The target is a transposase from Morganellaceae.

Target sequence: MVITEAANSEIIIASFITERRKHHRCVDAALLATPVRASSVGVLFRKTTITGKANHMMRAYKIICKEADRDR

Starting nanobody binder: QVQLQESGGGLVQAGGSLRLSCAASGSTAGINIMGWYRQAPGKEREFVAAIHRGGIRLYRDSVKGRFTISRDNAKNTVYLQMNSLKPEDTAVYYCAADENSETDMFDYWGQGTQVTVSS

The predicted pose of the binder on its target:
Amino acid sequence: MVITEAANSEIIIASFITERRKHHRCVDAALLATPVRASSVGVLFRKTTITGKANHMMRAYKIICKEADRDR
Amino acid sequence: QVQLQESGGGLVQAGGSLRLSCAASGSTAGINIMGWYRQAPGKEREFVAAIHRGGIRLYRDSVKGRFTISRDNAKNTVYLQMNSLKPEDTAVYYCAADENSETDMFDYWGQGTQVTVSS
């Protein structure tokens, strides 16, 4: 799973289908904990764009980092 | 208890470059995210960049492409390479560190280093 460099106004999570579970787990964790929005495109290669207010985006960034690191 | 020590600030001409460094000392094992904020006179402190120990970075939109954040986990040190500097980048730059508290706040703050960009 590839988590690209996130801008303060959006976070982009991109992955191939082989990492779909981790992709969705990261997105779901952010959506559950913070009032941010997510929009996803793609089937085999999925790109989810997360947007929201800056303070919520910082919390979402921290949650996504924690979830992405969990499988280690 | 974590202490943050910034260095590398100074005066540069517009279009120039600076490299900021911030070393963390003390009980650093719990630090997951390090980053930079800045505050210009009469303005609120604003986020600049952050990096997680796993390598995922976050940038303020206005600095993306010009600034690069990096981290040496062995030294508990974060760097901010600032290129193509503009007068608007003039501010006190604060190092910040976080133990992944799931808030919009960072746990530890440095005293700041002045960056001044002249035209």

All structures and outcomes here are computed rather than measured, with each effect judged from a prediction of how the two proteins meet.

## Variant 1: S101→N

Q: Binder S101, in CDR3, only grazes target K62. What does S101→N do?

A: Predicted affinity is about the same, so the starting design remains the baseline. Asparagine also just brushes K62, apparently adding little.

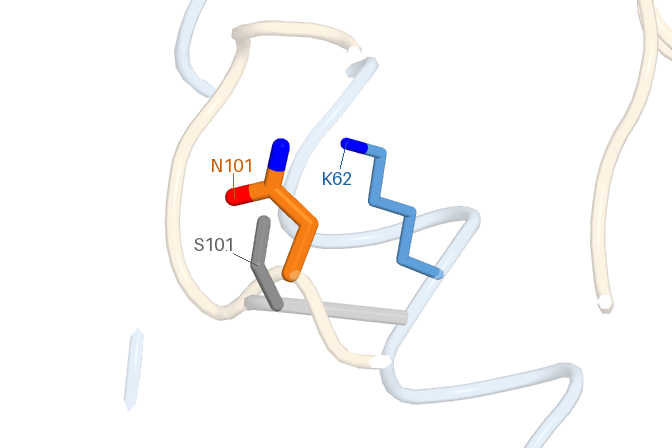
S101→N beside target K62, with the old side chain gray, the new one orange and the target blue. Dashes in these pictures mark polar contacts in a single prediction; some don't hold up in repeat predictions, and the text doesn't count them.

## Variant 2: N32→S

Q: Binder N32, in CDR1, has no lasting contact with the target. How does N32→S fare?

A: It is predicted to stabilize the complex and joins the baseline. Serine hydrogen-bonds to target D69, and binder I51 gains a backbone hydrogen bond to target Y61. The short side chain probably places its hydroxyl well for the D69 carboxylate.

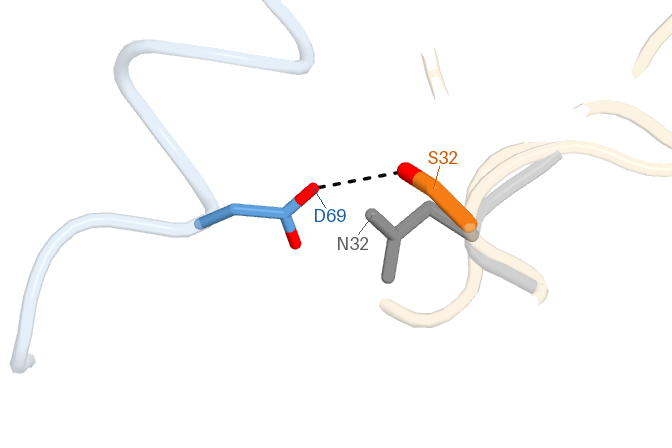
N32→S near target D69, with the old binder laid onto the new pose.

## Variant 3: H52→K

Q: Binder H52, in CDR2, rests against target C65 and D69 and hydrogen-bonds to D69 and the C65 backbone, while its own backbone bonds to target Y61. What follows from H52→K?

A: The variant greatly underperforms in silico and is dropped. No reliable binding arrangement emerges, so its contacts are unknown. Flexible lysine may be unable to reproduce the ring's fit against the helix.

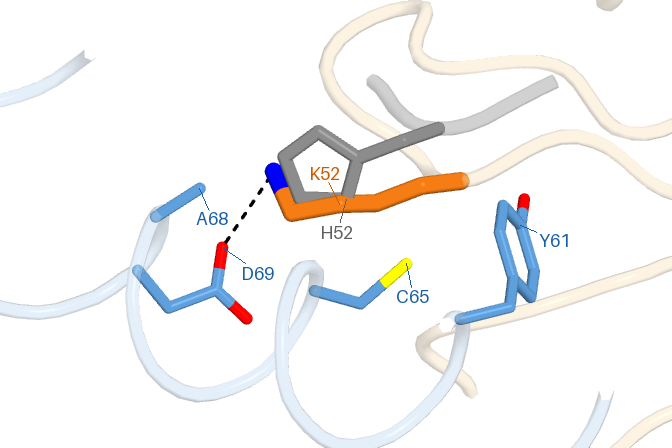
H52→K with target Y61, C65, A68 and D69.

## Variant 4: M105→D

Q: Binder M105, in CDR3, touches target M1 and makes a backbone hydrogen bond to target K62. Does M105→D matter?

A: Predicted affinity hardly moves, and the baseline stands. The M1 contact disappears but the backbone bond survives, suggesting that the side chain contributes little.

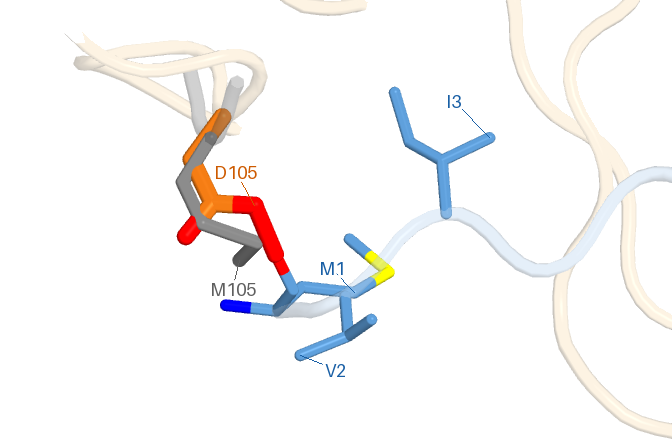
M105→D with target M1, V2 and I3.

## Variant 5: R57→L

Q: Binder R57, in CDR2, pairs backbone to backbone with I12 in a target strand. What comes of R57→L?

A: Predicted affinity is higher, and the mutation is kept. Leucine preserves the pairing and adds side-chain contact with I12, although binder I51 loses its bond to target Y61. Bringing hydrophobic side chains together likely explains the gain.

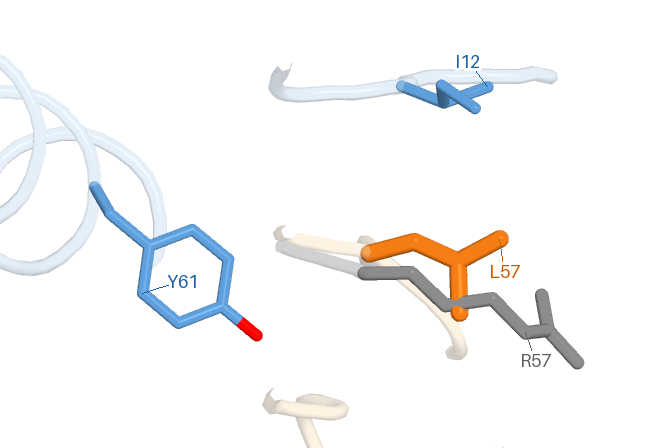
R57→L with target I12 and Y61.

## Variant 6: M105→D

Q: In this baseline, binder M105 makes only its backbone hydrogen bond to target K62. How does M105→D behave now?

A: It performs about equally in silico and is not kept. Aspartate makes the same bond, which needs no particular side chain.

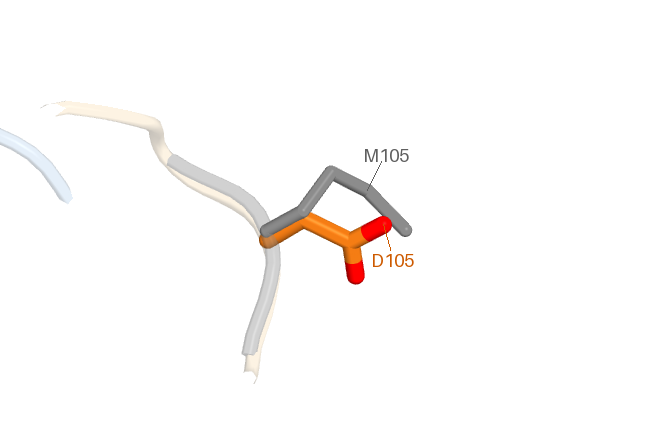
M105→D, with no target residue near enough to draw.

## Variant 7: N100→T

Q: Binder N100, in CDR3, hydrogen-bonds to the backbone of target K62 and leans on target K66. What happens with N100→T?

A: Modelled stability is essentially unchanged, so asparagine stays. Threonine trades those contacts for a faint touch on target D69, while binder F106 reaches K62, possibly compensating.

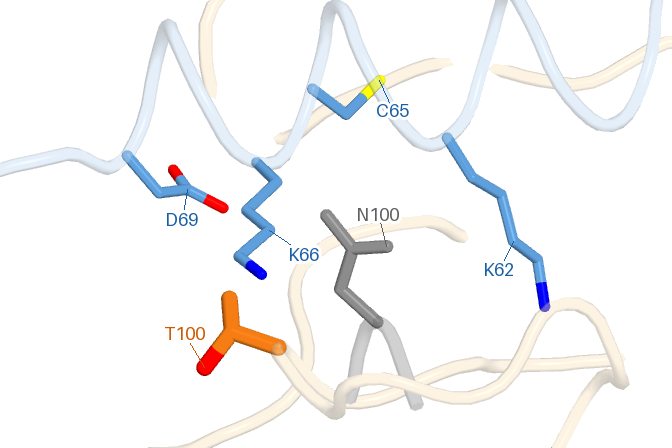
N100→T with target K62, C65, K66 and D69.

## Variant 8: L58→N

Q: Binder L58, in CDR2, sits against target I11, M58 and Y61. What is the effect of L58→N?

A: This variant outperforms the baseline in silico and replaces it. Asparagine retains the I11 and Y61 contacts and hydrogen-bonds to target S9. That polar pairing seems to outweigh the contact with target M58 lost both here and at binder D104.

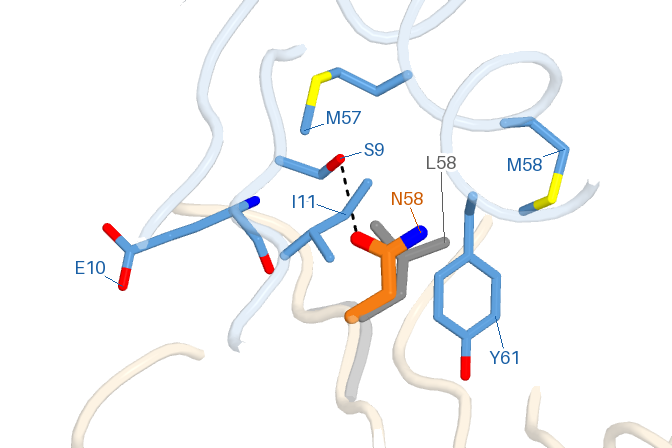
L58→N among target S9, I11, M58 and Y61.

## Variant 9: L57→D

Q: Binder L57 meets target I12 through both backbone pairing and its side chain. Where does L57→D lead?

A: It is predicted to destabilize the complex severely, so leucine stays. Aspartate loses I12 altogether and only skims target E5 and Y61. A short, charged side chain probably suits this hydrophobic neighbor poorly, whereas the earlier arginine could hold its charge farther away.

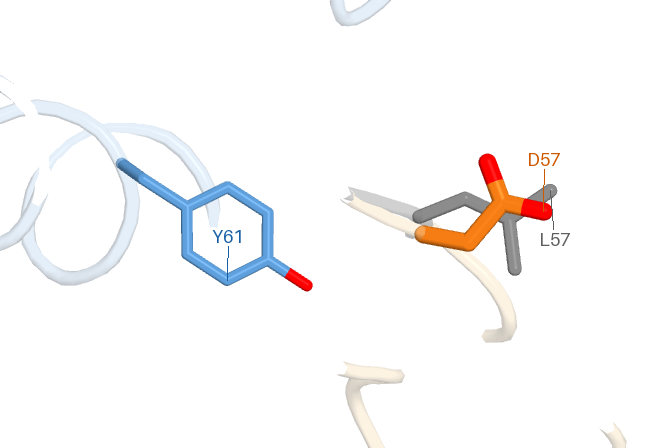
L57→D near target Y61, with the old binder laid onto the new pose.

## Variant 10: Y59→S

Q: Binder Y59, in CDR2, shares a backbone hydrogen bond with the backbone of target E10. What does Y59→S change?

A: Predicted affinity holds level, and the baseline is retained. The pairing persists, so the ring appears dispensable. Binder D61 no longer lies near the like-charged E10, without evident benefit.

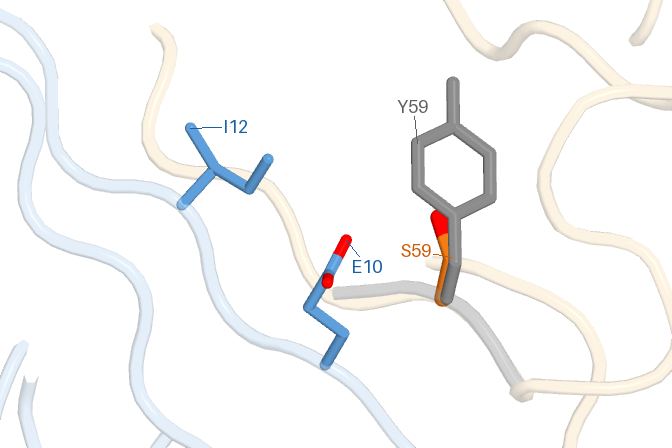
Y59→S with target E10 and I12.

## Variant 11: N100→W

Q: Binder N100 now touches only target K66. How does N100→W compare?

A: The two designs roughly tie in silico, and asparagine remains. Tryptophan lies against target K66 and D69, and binder D104 regains target M58. The added contact may be too exposed to count for much.

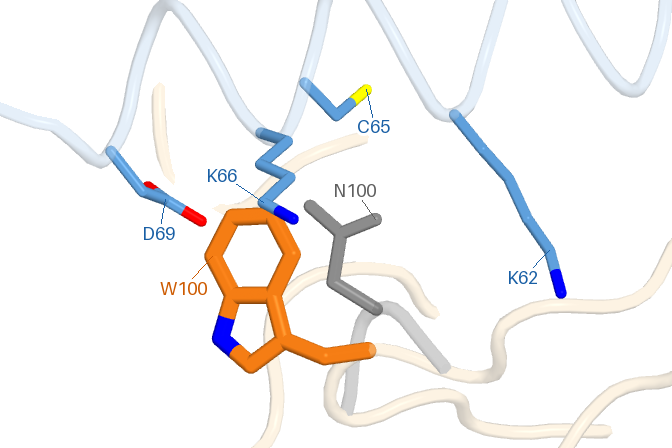
N100→W with target K62, C65, K66 and D69.

## Variant 12: T103→S

Q: The backbone of binder T103, in CDR3, hydrogen-bonds to target K62. Does T103→S make a difference?

A: No real change in stability is predicted, so threonine stays. Serine keeps the bond, and the missing methyl group presumably does little.

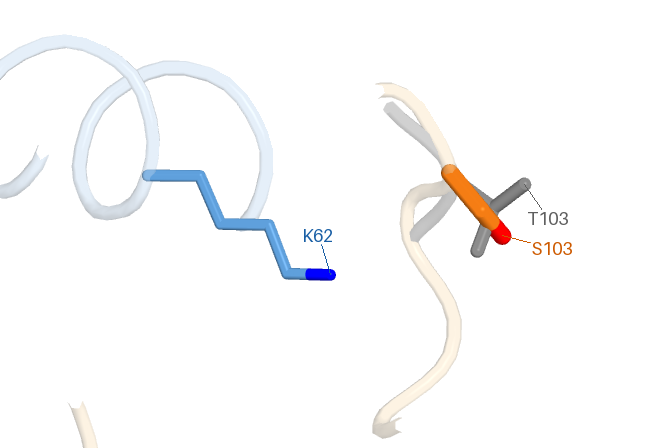
T103→S beside target K62.

## Variant 13: D98→E

Q: Binder D98, in CDR3, forms a salt bridge with target K62. What results from D98→E?

A: Computed affinity is similar, leaving the baseline in place. Glutamate keeps the bridge and also rests against K62, suggesting that either length can deliver the charge.

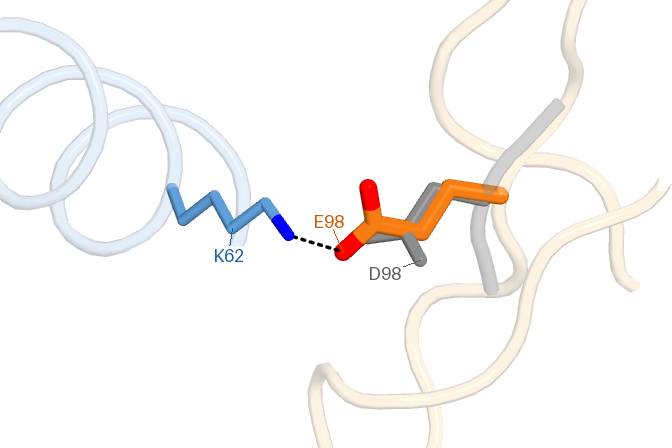
D98→E beside target K62.

## Variant 14: M105→E

Q: Binder M105 still offers target K62 a backbone hydrogen bond. What about M105→E?

A: The mutation is neutral in silico and is set aside. Like aspartate, glutamate keeps the bond without forming a salt bridge, again pointing to a backbone role.

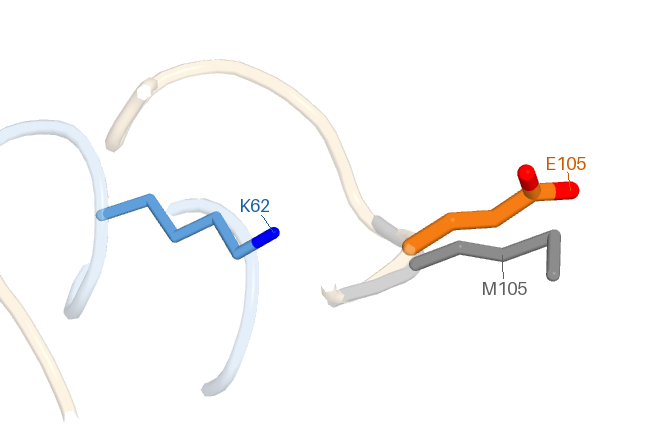
M105→E beside target K62.

## Variant 15: F106→L

Q: Binder F106, in CDR3, lies against target M58. How does the complex respond to F106→L?

A: Its predicted stability scarcely shifts, and phenylalanine is retained. Leucine makes no persistent contact, while binder framework residue F47 picks up target S9. The F106 contact seems minor or replaceable.

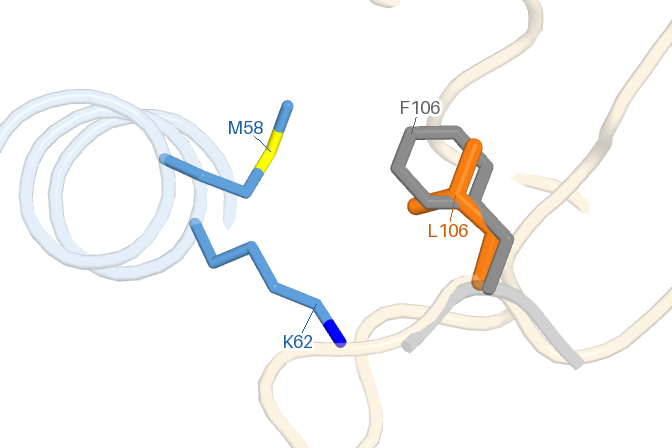
F106→L with target M58 and K62.

## Variant 16: N58→F

Q: Binder N58 hydrogen-bonds to target S9 and touches target I11 and Y61. What does N58→F bring?

A: Predicted affinity is lower, so asparagine stays. The ring contacts target S9, I11, M57, M58 and Y61, but the hydrogen bond is gone and binder D61 loses touch with S9. As with leucine, hydrophobic contact seems worth less here than the polar bond.

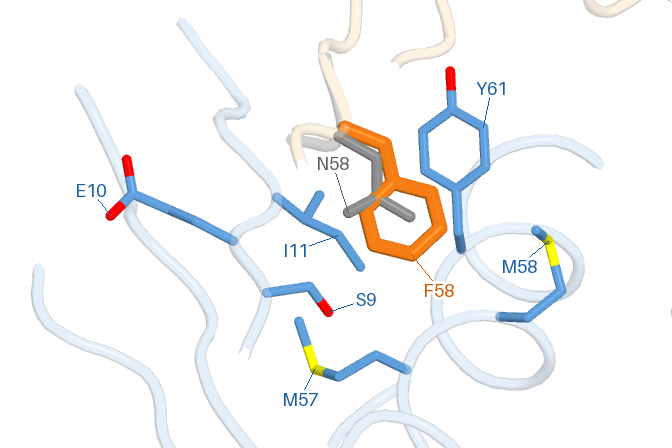
N58→F among target S9, I11, M57, M58 and Y61.

## Variant 17: I56→V

Q: Binder I56, in CDR2, nestles among target I13, Y61 and I64, with a backbone hydrogen bond to Y61. How does I56→V perform?

A: It about matches the baseline in silico and is not adopted. Valine loses I13 but keeps the rest, which apparently suffices.

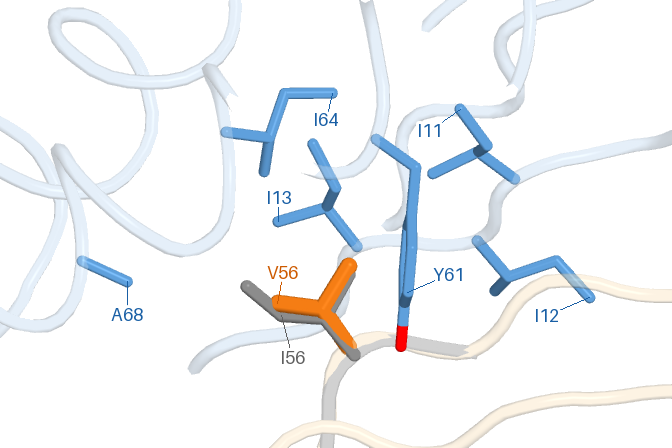
I56→V among target I13, Y61 and I64.

## Variant 18: N100→T

Q: With binder N100 resting on target K66 in the present baseline, what does N100→T do?

A: Predicted affinity is little altered, and the baseline holds. Threonine touches target C65 and K66. Since tryptophan fares similarly, this position looks permissive.

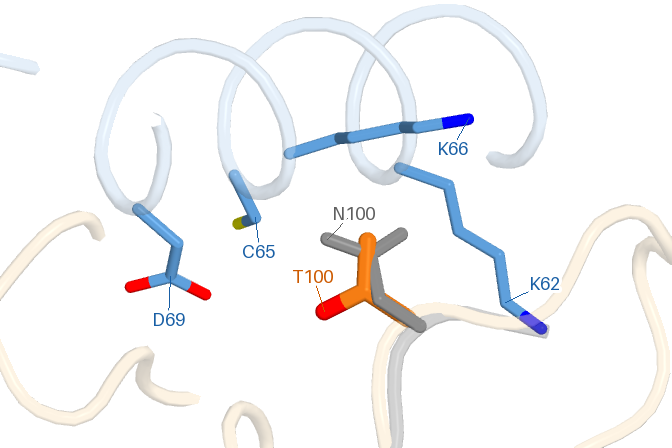
N100→T near target K62, C65, K66 and D69.

## Variant 19: I56→Y

Q: Binder I56 spans I13 on the target's strand and Y61 and I64 on its helix. What follows from I56→Y?

A: Predicted affinity is far lower, and isoleucine stays. Tyrosine keeps the backbone bond to Y61 and touches target I13, I64 and A68, but no longer lies against Y61. Binder S32 loses its bond to target D69, and binder D61 is no longer near target E10. The bulky ring may shift the whole binder.

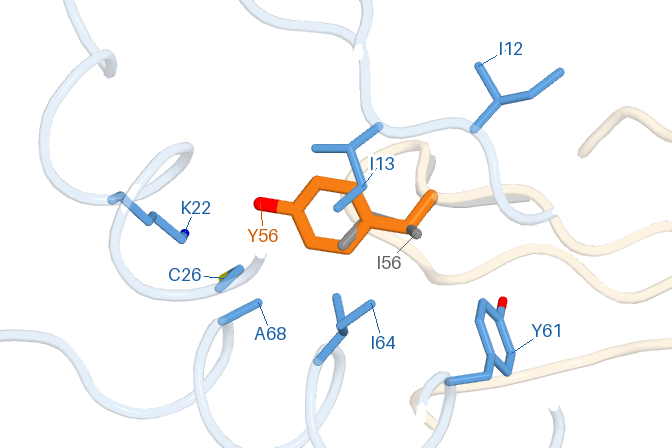
I56→Y among target I13, Y61, I64 and A68.

## The resulting design

The best design carries N32→S/R57→L/L58→N and far outperforms the start in silico, with a confidently predicted interface.

Final sequence: QVQLQESGGGLVQAGGSLRLSCAASGSTAGISIMGWYRQAPGKEREFVAAIHRGGILNYRDSVKGRFTISRDNAKNTVYLQMNSLKPEDTAVYYCAADENSETDMFDYWGQGTQVTVSS

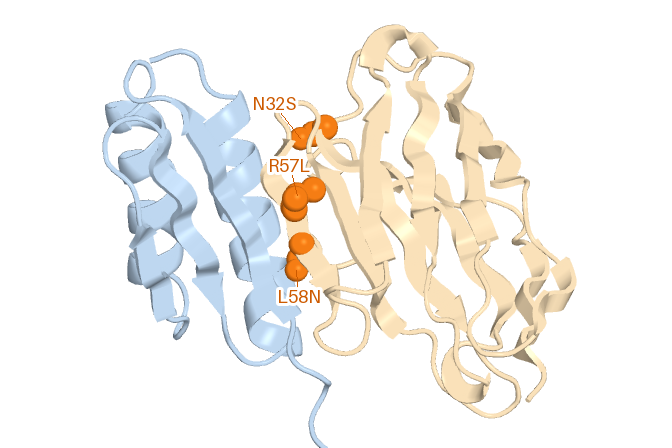
The whole final complex, with the target pale blue, the binder pale orange and side chains that differ from the start as orange spheres.

The predictions favor a binder whose CDR2 grips both the target's strand and its helix. On the binder, that means a compact aliphatic residue at 56, a hydrophobic one at 57 against target I12, and a small polar one at 58 to bond with target S9. The backbones of binder 57 and 59 pair with the strand.

Along the helix, they favor binder S32 and H52 facing target D69, and accept either acid at binder 98 opposite target K62. Binder positions 59, 100, 101, 103, 105 and 106 tolerate the substitutions tried. The models argue against phenylalanine at binder 58, and most strongly against lysine at 52, tyrosine at 56 and aspartate at 57.